Swapping side chains in a nanobody against a MarR-family repressor

The target is a bacterial transcriptional repressor of the MarR family, annotated as a regulator of 2-MHQ and catechol resistance; the chain shown may be one domain of it. The binder is a nanobody. The site poses a mixed chemical problem. Greasy side chains, Phe19, Leu66 and Leu87, lie among charged ones: Arg17, Glu18, Lys59, Glu62, Asp82, Glu89 and Arg90. Small residues, Gly20, Ala64 and Gly65, leave stretches of backbone within reach. A binder has to cover the grease without putting the wrong charge or an unsatisfied polar group beside it. Every structure and every outcome here is computed, none is measured, and whether any of these designs really binds is unknown.

Target sequence: MLRFIHAVAQEGAAELREFGLTPAQYQLLVQVGRRPGVAQWQLVEAFGVTKGNVSQLVKRLEQAGLVERARVKASDELSLTDSGRALLERVMPAHDEFMDRQFAALDRGELDTLMRLIMRLARP

Starting nanobody sequence: QVQLVESGGGLVQAGGSLRLSCAASGFTVSEQTMHWYRQAPGKEREWVAAIFADNGFTHYADSVKGRFTISRDNAKNTVYLQMNSLKPEDTAVYYCNVRLTDDDGETYQYWGQGTQVTVSS

Folding the sequences together gives this model.
Amino acid sequence: MLRFIHAVAQEGAAELREFGLTPAQYQLLVQVGRRPGVAQWQLVEAFGVTKGNVSQLVKRLEQAGLVERARVKASDELSLTDSGRALLERVMPAHDEFMDRQFAALDRGELDTLMRLIMRLARP
Amino acid sequence: QVQLVESGGGLVQAGGSLRLSCAASGFTVSEQTMHWYRQAPGKEREWVAAIFADNGFTHYADSVKGRFTISRDNAKNTVYLQMNSLKPEDTAVYYCNVRLTDDDGETYQYWGQGTQVTVSS
């Protein structure tokens, strides 16, 4: 189990690097794309990571011209730029195909069962 | 002092080619994501292409994919846009763009003066 998880994580990160992204950057782009105008503090809750970590990710994506900020009543709201949308539209299908290949030995019913069992283990 | 200077625009027949240049000073182009934008008369500025810092990954707007190529020459601190198979709808002022963050963590956009590209039908 651990060897599979590690291999998927390493190969997934390598695949995303071909698009110029880290896994964390990719996840942030996905979240911003799903929720245009999301506030930065809402991403802290969704990611379960530190406020400083999210702030650094946002700054890096802003510097790359992939996300933009708008000040709305004491909070910064995030959205994708045209460049960010174009990148995500290219990367997301490719990353989904990569993930599908990693689990190709399982049919859909087996994969659903695996996910349910993993989620039961992750609960106290 | 950050400065971006575009050149290489002009009048060209449909189907023709042009190469635009963006000479940068005040920062190192290989350390920043560089963009090309364009603005046609009466329209909003639209994103065209980007080249990422360090690894040089490129991506493009759908309207230019396969026809335009962004590149850079790190020794000359210059970004290029090779435009092939030009169409009348590519007529616009083309701008080079970079976003830089200062010591206080504020991010600013910098633009060149633009270079006019006119594609005749």
């Amino acid at each position: 189990m651990l060897r599979f998880i590690h291999a998927v994580a390493q190969e997934g990160a390598a695949e995303l690097r071909e698009f110029g992204l880290t896994p964390a950057q990719y996840q942030l782009l996905v979240q911003v794309g799903r929720r245009p105008g999301v506030a930065q503090w809402q991403l802290v809750e969704a990611f379960g990571v530190t406020k400083g970590n999210v702030s650094q990710l946002v700054k890096r994506l802003e510097q790359a011209g992939l996300v933009e900020r708008a000040r709305v009543k004491a909070s910064d709201e995030l959205s994708l730029t045209d460049s960010g949308r174009a990148l995500l539209e290219r990367v997301m299908p490719a990353h989904d195909e990569f993930m599908d290949r990693q689990f190709a030995a399982l049919d859909r019913g087996e994969l659903d069962t695996l996910m349910r069992l993993i989620m039961r283990l992750a609960r106290p | 002092q950050v400065q971006l200077v575009e050149s290489g625009g002009g009048l060209v027949q449909a189907g023709g080619s042009l190469r635009l240049s963006c000479a940068a000073s005040g920062f190192t182009v290989s350390e920043q994501t560089m963009h090309w934008y364009r603005q046609a008369p009466g329209k909003e500025r639209e994103w065209v292409a980007a080249i990422f810092a360090d690894n040089g990954f490129t991506h493009y707007a759908d309207s230019v994919k396969g026809r335009f190529t962004i590149s850079r020459d790190n020794a000359k601190n210059t970004v290029y846009l090779q435009m092939n198979s030009l169409k009348p709808e590519d007529t616009a002022v083309y701008y080079c763009n970079v976003r830089l963050t200062d010591d206080d963590g504020e991010t600013y956009q910098y633009w060149g003066q633009g270079t006019q590209v006119t594609v005749s039908s």

Residues are numbered sequentially along each chain, not by an antibody scheme. Each design is compared with the parent sequence, meaning the best design so far, and its swaps carry forward only if it becomes the new parent.

1. The first design makes two swaps, T33F in CDR1 and H59W in CDR2. In the starting nanobody, Thr33 rests against the target's Ala64, while His59 hydrogen-bonds to Ser83 and touches Leu87. With both swaps in place, the design is predicted to bind more tightly, and it becomes the parent sequence. Phe33 still sits on Ala64. Trp59 keeps a hydrogen bond to Ser83, adds one from its side chain to the Ser83 backbone, and spreads over Leu66, Ala86 and Leu87. The binder's Phe52 gives up Leu66 and Leu87 in exchange. A broad aromatic ring that can also hydrogen-bond probably suits this mixed patch, though the pair was scored together and neither swap can claim the gain.

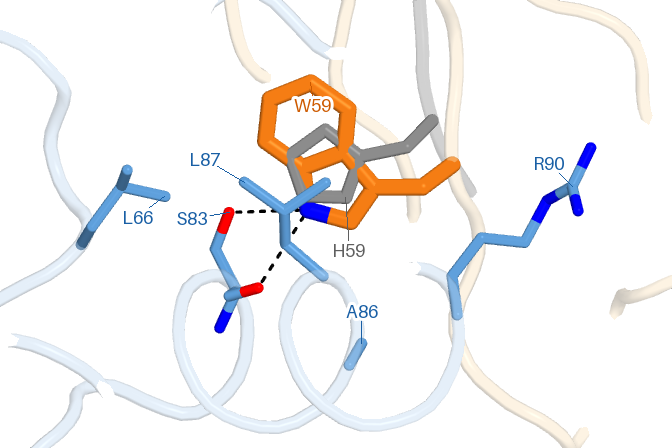
Close-up of the H59W swap, with the old side chain in gray, the new one in orange and the target's Leu66, Ser83, Ala86, Leu87 and Arg90 in blue. In every panel, a dashed line is a polar contact in that particular model; a bond that most other predictions lack is treated as absent in the text.

2. Next comes R99D, in CDR3. The parent's Arg99 lies along the target's Gln63 and Gly65, with Glu62 close by. The modelled interaction gets far weaker, and the parent stays as it was. No reliable placement emerges for the variant, so there are no new contacts to read. A likely reason is charge: the swap replaces a positive side chain with a negative one near Glu62.

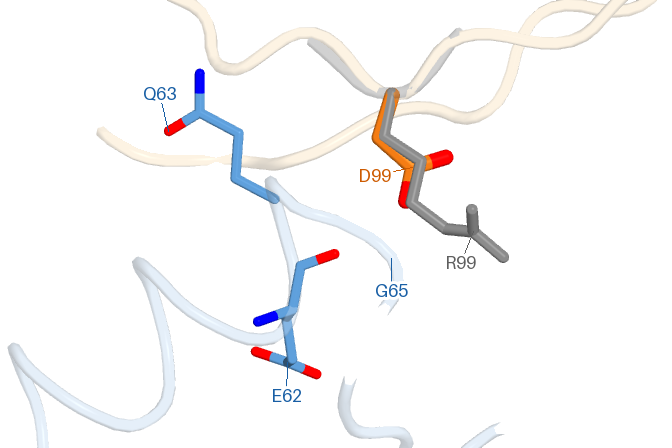
Close-up of the R99D swap, laid onto the earlier design's pose, beside the target's Glu62, Gln63 and Gly65.

3. Now F57R, in CDR2. Phe57 covers the target's Phe19 and Leu87 and also touches Arg90. What happens when that ring becomes a long, charged chain? The calculation strongly disfavors it, and Phe57 is kept. Again the model finds no dependable pose. Arginine gives up the aromatic surface facing Phe19 and brings a positive charge towards Arg90, which plausibly hurts on both counts.

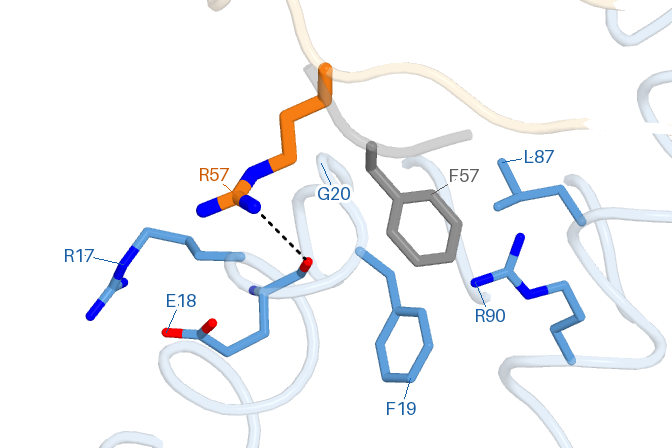
Close-up of the F57R swap, with the target's Arg17, Glu18, Phe19, Gly20, Leu87 and Arg90.

4. This design pairs F33L in CDR1 with T101L in CDR3. Phe33 sits on Ala64, and Thr101 hydrogen-bonds to the target's Gln63. Predicted affinity decreases sharply, so neither swap is carried forward. Leu33 still touches Ala64, and Leu101 still touches Gln63, but without the hydrogen bond. That loss is the visible difference, and it seems too small to explain so large a drop. The contacts leave this result open.

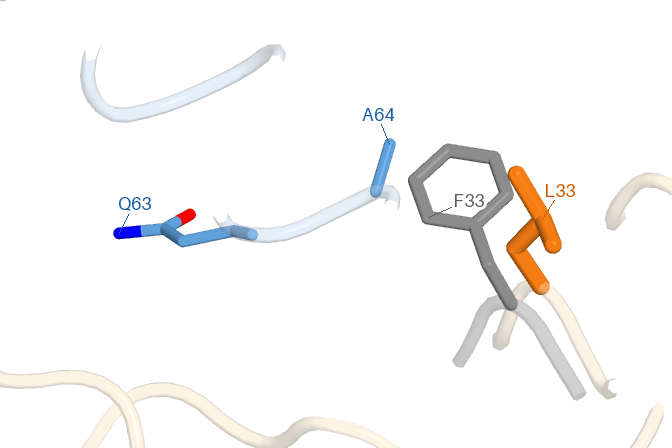
Close-up of the F33L swap, with the target's Gln63 and Ala64.

5. Here N55D in CDR2 is combined with R99S in CDR3. The side chain of Asn55 hydrogen-bonds to the backbone of the target's Glu18, and Arg99 lies on Gln63 and Gly65. The pair is expected to reduce affinity, plainly though not drastically, and the parent sequence stands. Asp55 has almost no contact left with Glu18, and Ser99 reaches only Gln63. Trp59 also loses Leu66. Putting a negative charge next to Glu18 is a plausible part of the problem, but the two swaps cannot be separated.

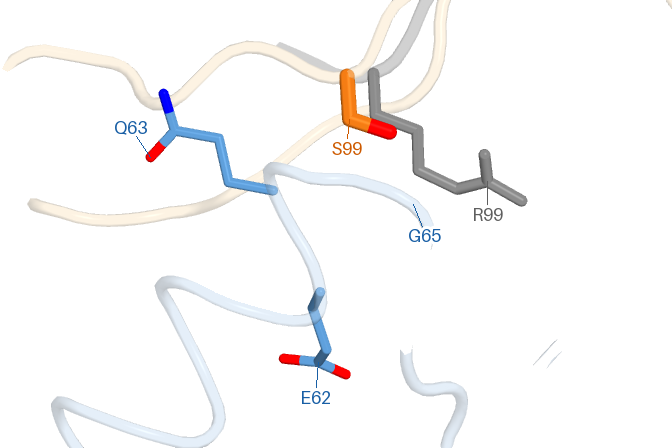
Close-up of the R99S swap, with the target's Glu62, Gln63 and Gly65.

6. R99V tests the same CDR3 position alone. Once more, the parent's Arg99 rests on Gln63 and Gly65. By the calculation, this one is a tie: predicted affinity hardly moves, and Arg99 remains. Val99 touches Glu62 and Gln63 instead, while the binder's His35 picks up a hydrogen bond to Ser83. A neutral, greasy side chain appears tolerable here, perhaps because it still makes contact without adding a negative charge.

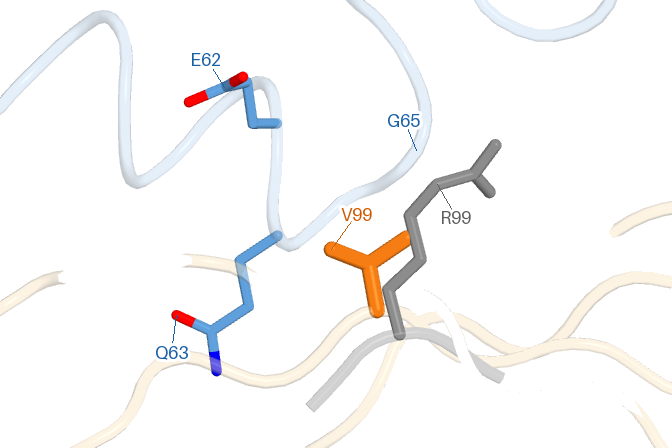
Close-up of the R99V swap, with the target's Glu62, Gln63 and Gly65.

7. Two aromatic rings change at once in F33L plus F57S. Phe33 covers Ala64; Phe57 covers Phe19, Leu87 and Arg90. The design is predicted to bind far more weakly, and both rings stay. The model offers no trustworthy pose. Serine is small and polar, so it can hardly replace the greasy surface of Phe57, which may be much of the trouble, but F33L came along and shares the doubt.

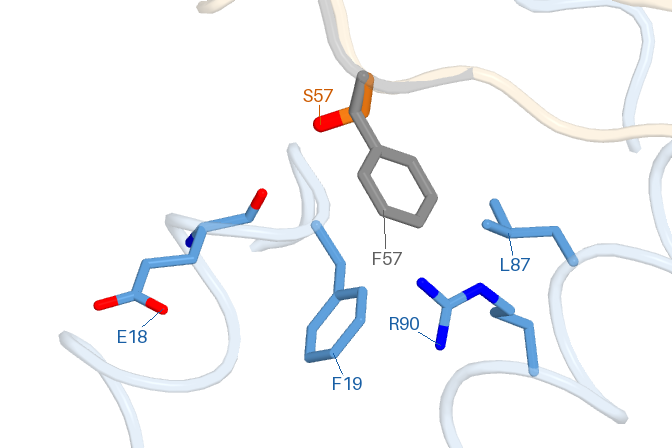
Close-up of the F57S swap, laid onto the earlier design's pose, beside the target's Glu18, Phe19, Leu87 and Arg90.

8. F52H sits in CDR2. In the current parent, Phe52 touches only Gly20 of the target. The swap is favored by the calculation, and His52 enters the parent sequence. The new side chain stays against Gly20 and adds a hydrogen bond to its backbone. Glycine has no side chain to offer a large ring, so a polar group that can use the backbone is a reasonable explanation for the gain.

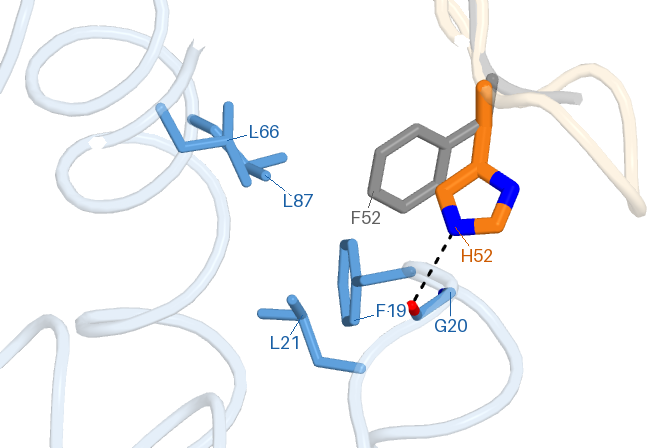
Close-up of the F52H swap, with the target's Phe19, Gly20, Leu21, Leu66 and Leu87.

9. The same position changes again, with H52M. His52 now holds the Gly20 backbone through its side chain. The modelled interaction comes out about as strong as before, so His52 stays. Met52 loses that hydrogen bond but reaches Phe19 as well as Gly20, and Asn55 drops its bond to the Arg17 backbone. Added greasy contact may roughly pay for the lost polar ones.

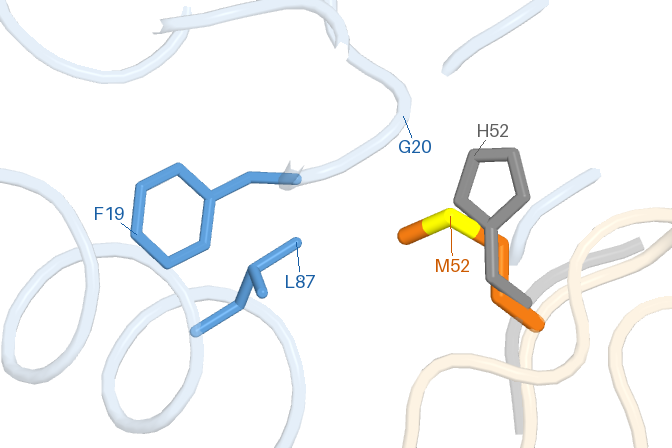
Close-up of the H52M swap, with the target's Phe19, Gly20 and Leu87.

10. H52N and W59Q arrive together, both in CDR2. His52 bonds to the Gly20 backbone; Trp59 covers Leu66, Ala86 and Leu87 and hydrogen-bonds to Ser83. The pair is expected to reduce affinity severely, and the parent is unchanged. No reliable pose comes back. Glutamine can hydrogen-bond but lacks the broad aromatic face of tryptophan, a likely cost at a greasy patch, although H52N may contribute too.

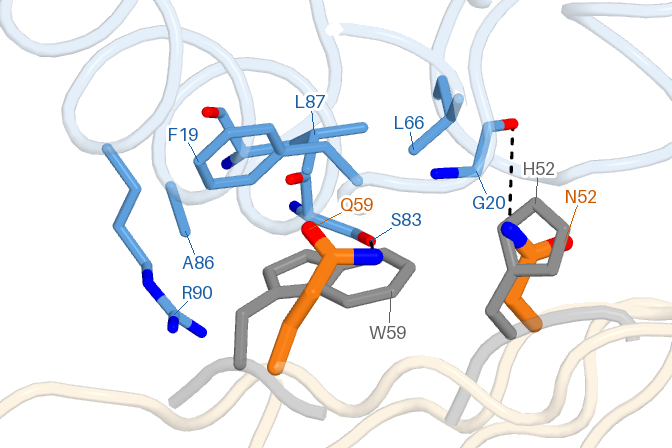
Close-up of the W59Q and H52N swaps, with the target's Phe19, Gly20, Leu66, Ser83, Ala86, Leu87 and Arg90.

11. Back to CDR1 for F33W. Phe33 touches Ala64 and nothing else on the target. Does a larger ring help? Predicted affinity stays about level, and Phe33 is retained. Trp33 keeps Ala64 and also reaches Leu66. The additional greasy contact brings no predicted gain, and the contacts do not say why.

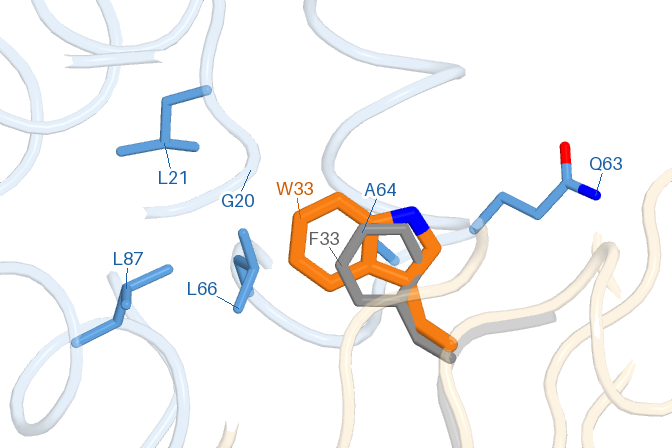
Close-up of the F33W swap, with the target's Gly20, Leu21, Gln63, Ala64, Leu66 and Leu87.

12. F33V goes the other way in size, again starting from a ring that rests on Ala64. This design is predicted to bind more tightly, and Val33 joins the parent sequence. Its listed contact is the same as before: Ala64. A compact, nonpolar side chain is at least compatible with a small alanine, but an unchanged contact cannot account for the improvement.

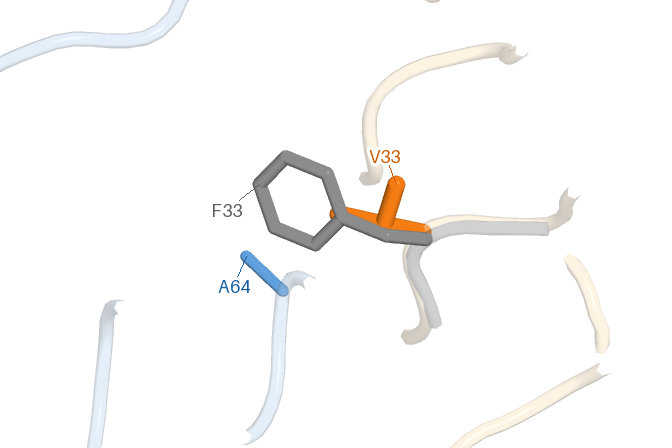
Close-up of the F33V swap, with the target's Ala64.

13. H52L in CDR2 joins G105R in CDR3. His52 bonds to the Gly20 backbone, while Gly105 only grazes Lys59. The calculation sees no real change, and neither swap is kept. Leu52 covers Phe19 and Gly20, and the backbone of Arg105 hydrogen-bonds to Lys59. Against that, Gln32 loses its bond to Gln63, His35 its contact with Gly65, and Asn55 its bond to the Arg17 backbone. Gains and losses seem to balance.

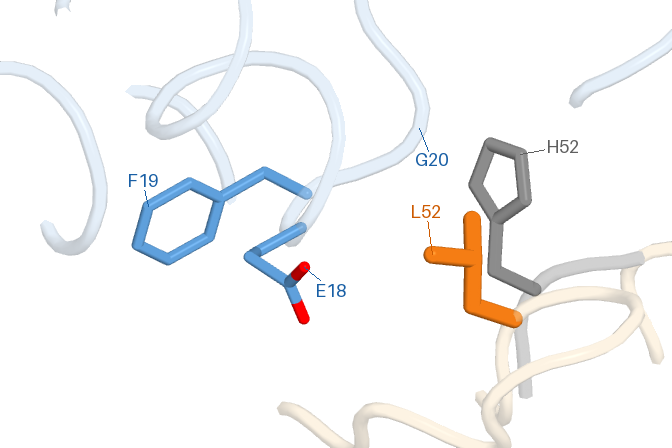
Close-up of the H52L swap, with the target's Glu18, Phe19 and Gly20.

14. F57D is paired with G105F. Phe57 still covers Phe19, Leu87 and Arg90, and Gly105 lies near Lys59. The modelled interaction gets much weaker, so the parent sequence holds. There is no dependable pose to inspect. Aspartate could in principle attract Arg90, yet it abandons the greasy contact with Phe19 and Leu87, which probably matters more. G105F may also play a part.

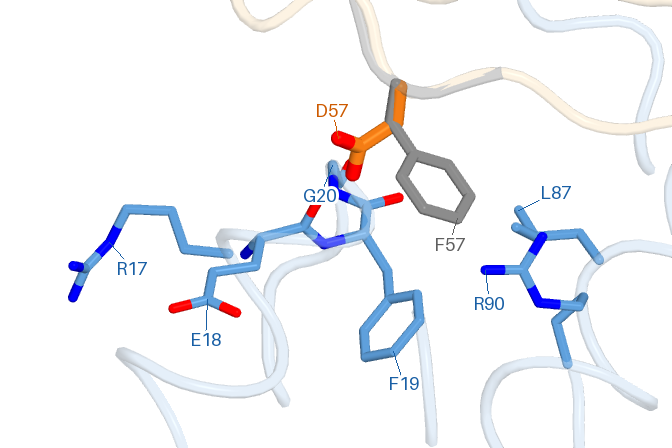
Close-up of the F57D swap, laid onto the earlier design's pose, beside the target's Arg17, Glu18, Phe19, Gly20, Leu87 and Arg90.

15. F57R returns, this time alone on a parent that carries Val33 and His52. Phe57 has the same neighbors as before: Phe19, Leu87 and Arg90. Predicted affinity decreases greatly, and Phe57 stays. The model again gives no reliable placement. The earlier inference still fits: aromatic cover is lost and a positive charge is added near Arg90.

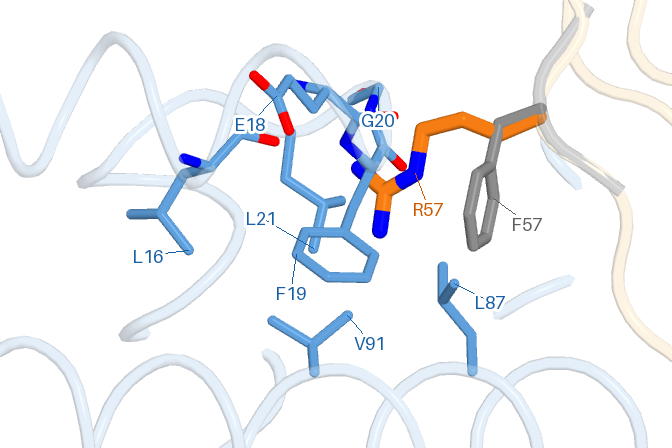
Close-up of the F57R swap, laid onto the earlier design's pose, beside the target's Leu16, Glu18, Phe19, Gly20, Leu21, Leu87 and Val91.

16. This design combines H52M in CDR2 with T101I in CDR3. His52 bonds to the Gly20 backbone, and Thr101 hydrogen-bonds to Gln63. Together the swaps are expected to enhance affinity, and both enter the parent sequence. Met52 rests on Gly20, Ile101 touches Lys59 and Gln63, and the backbone of Gly105 now hydrogen-bonds to Lys59. Because H52M alone was neutral on an earlier parent, T101I may supply much of the gain, but that parent had Phe33, so the credit remains uncertain.

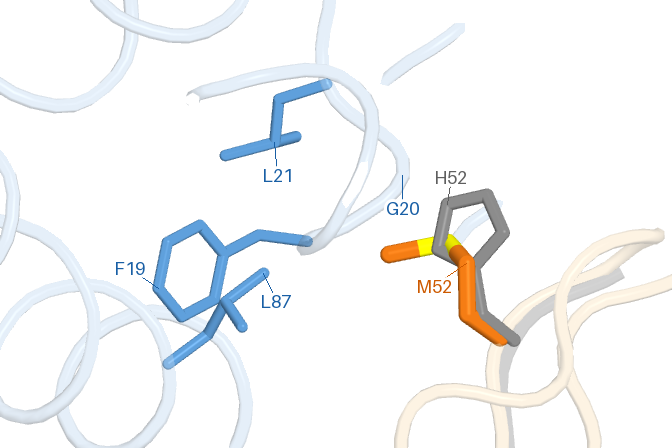
Close-up of the H52M swap, with the target's Phe19, Gly20, Leu21 and Leu87.

That design is the overall best. It differs from the starting nanobody by T33V, F52M, H59W and T101I, and it is predicted to bind far more tightly.

Best design sequence: QVQLVESGGGLVQAGGSLRLSCAASGFTVSEQVMHWYRQAPGKEREWVAAIMADNGFTWYADSVKGRFTISRDNAKNTVYLQMNSLKPEDTAVYYCNVRLIDDDGETYQYWGQGTQVTVSS

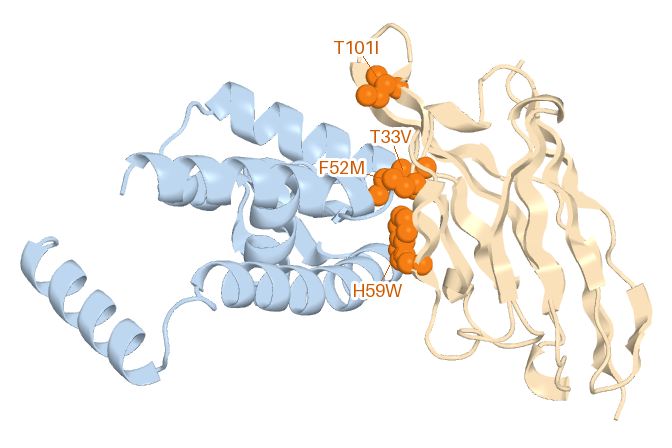
The whole complex, with the target in pale blue, the binder in pale orange and the side chains that differ from the start as orange spheres.

So what does this target want from a binder, as far as the predictions go? Above all, they favor an aromatic ring at position 57, over Phe19, Leu87 and Arg90. Arginine fails there alone on two parents, and serine and aspartate fail in pairs. At 59 they favor tryptophan, which joins greasy cover over Leu66, Ala86 and Leu87 to hydrogen bonds with Ser83, although its arrival and its replacement by glutamine were both tested alongside other swaps.

Position 33, on Ala64, favors compact, nonpolar valine over phenylalanine, and tryptophan adds nothing. Leucine appears only in failing pairs, so it is not judged on its own. Position 52, by Gly20, is more forgiving: histidine improves on phenylalanine, methionine matches histidine, and asparagine is seen only in a failing pair.

In CDR3, avoid a negative charge at 99, near Glu62; arginine and valine score alike. Isoleucine at 101 looks promising, but leucine there sits in a failing pair, so grease alone is no guarantee. Asn55 is worth keeping for its side-chain bonds to the Arg17 and Glu18 backbone, since aspartate appears only in a weaker pair. Gly105 can serve through its own backbone, and neither replacement tried there came with a gain.

The general lesson is to cover the grease with matching side chains, use the exposed backbone for hydrogen bonds, and check the charge of each neighbor before adding another.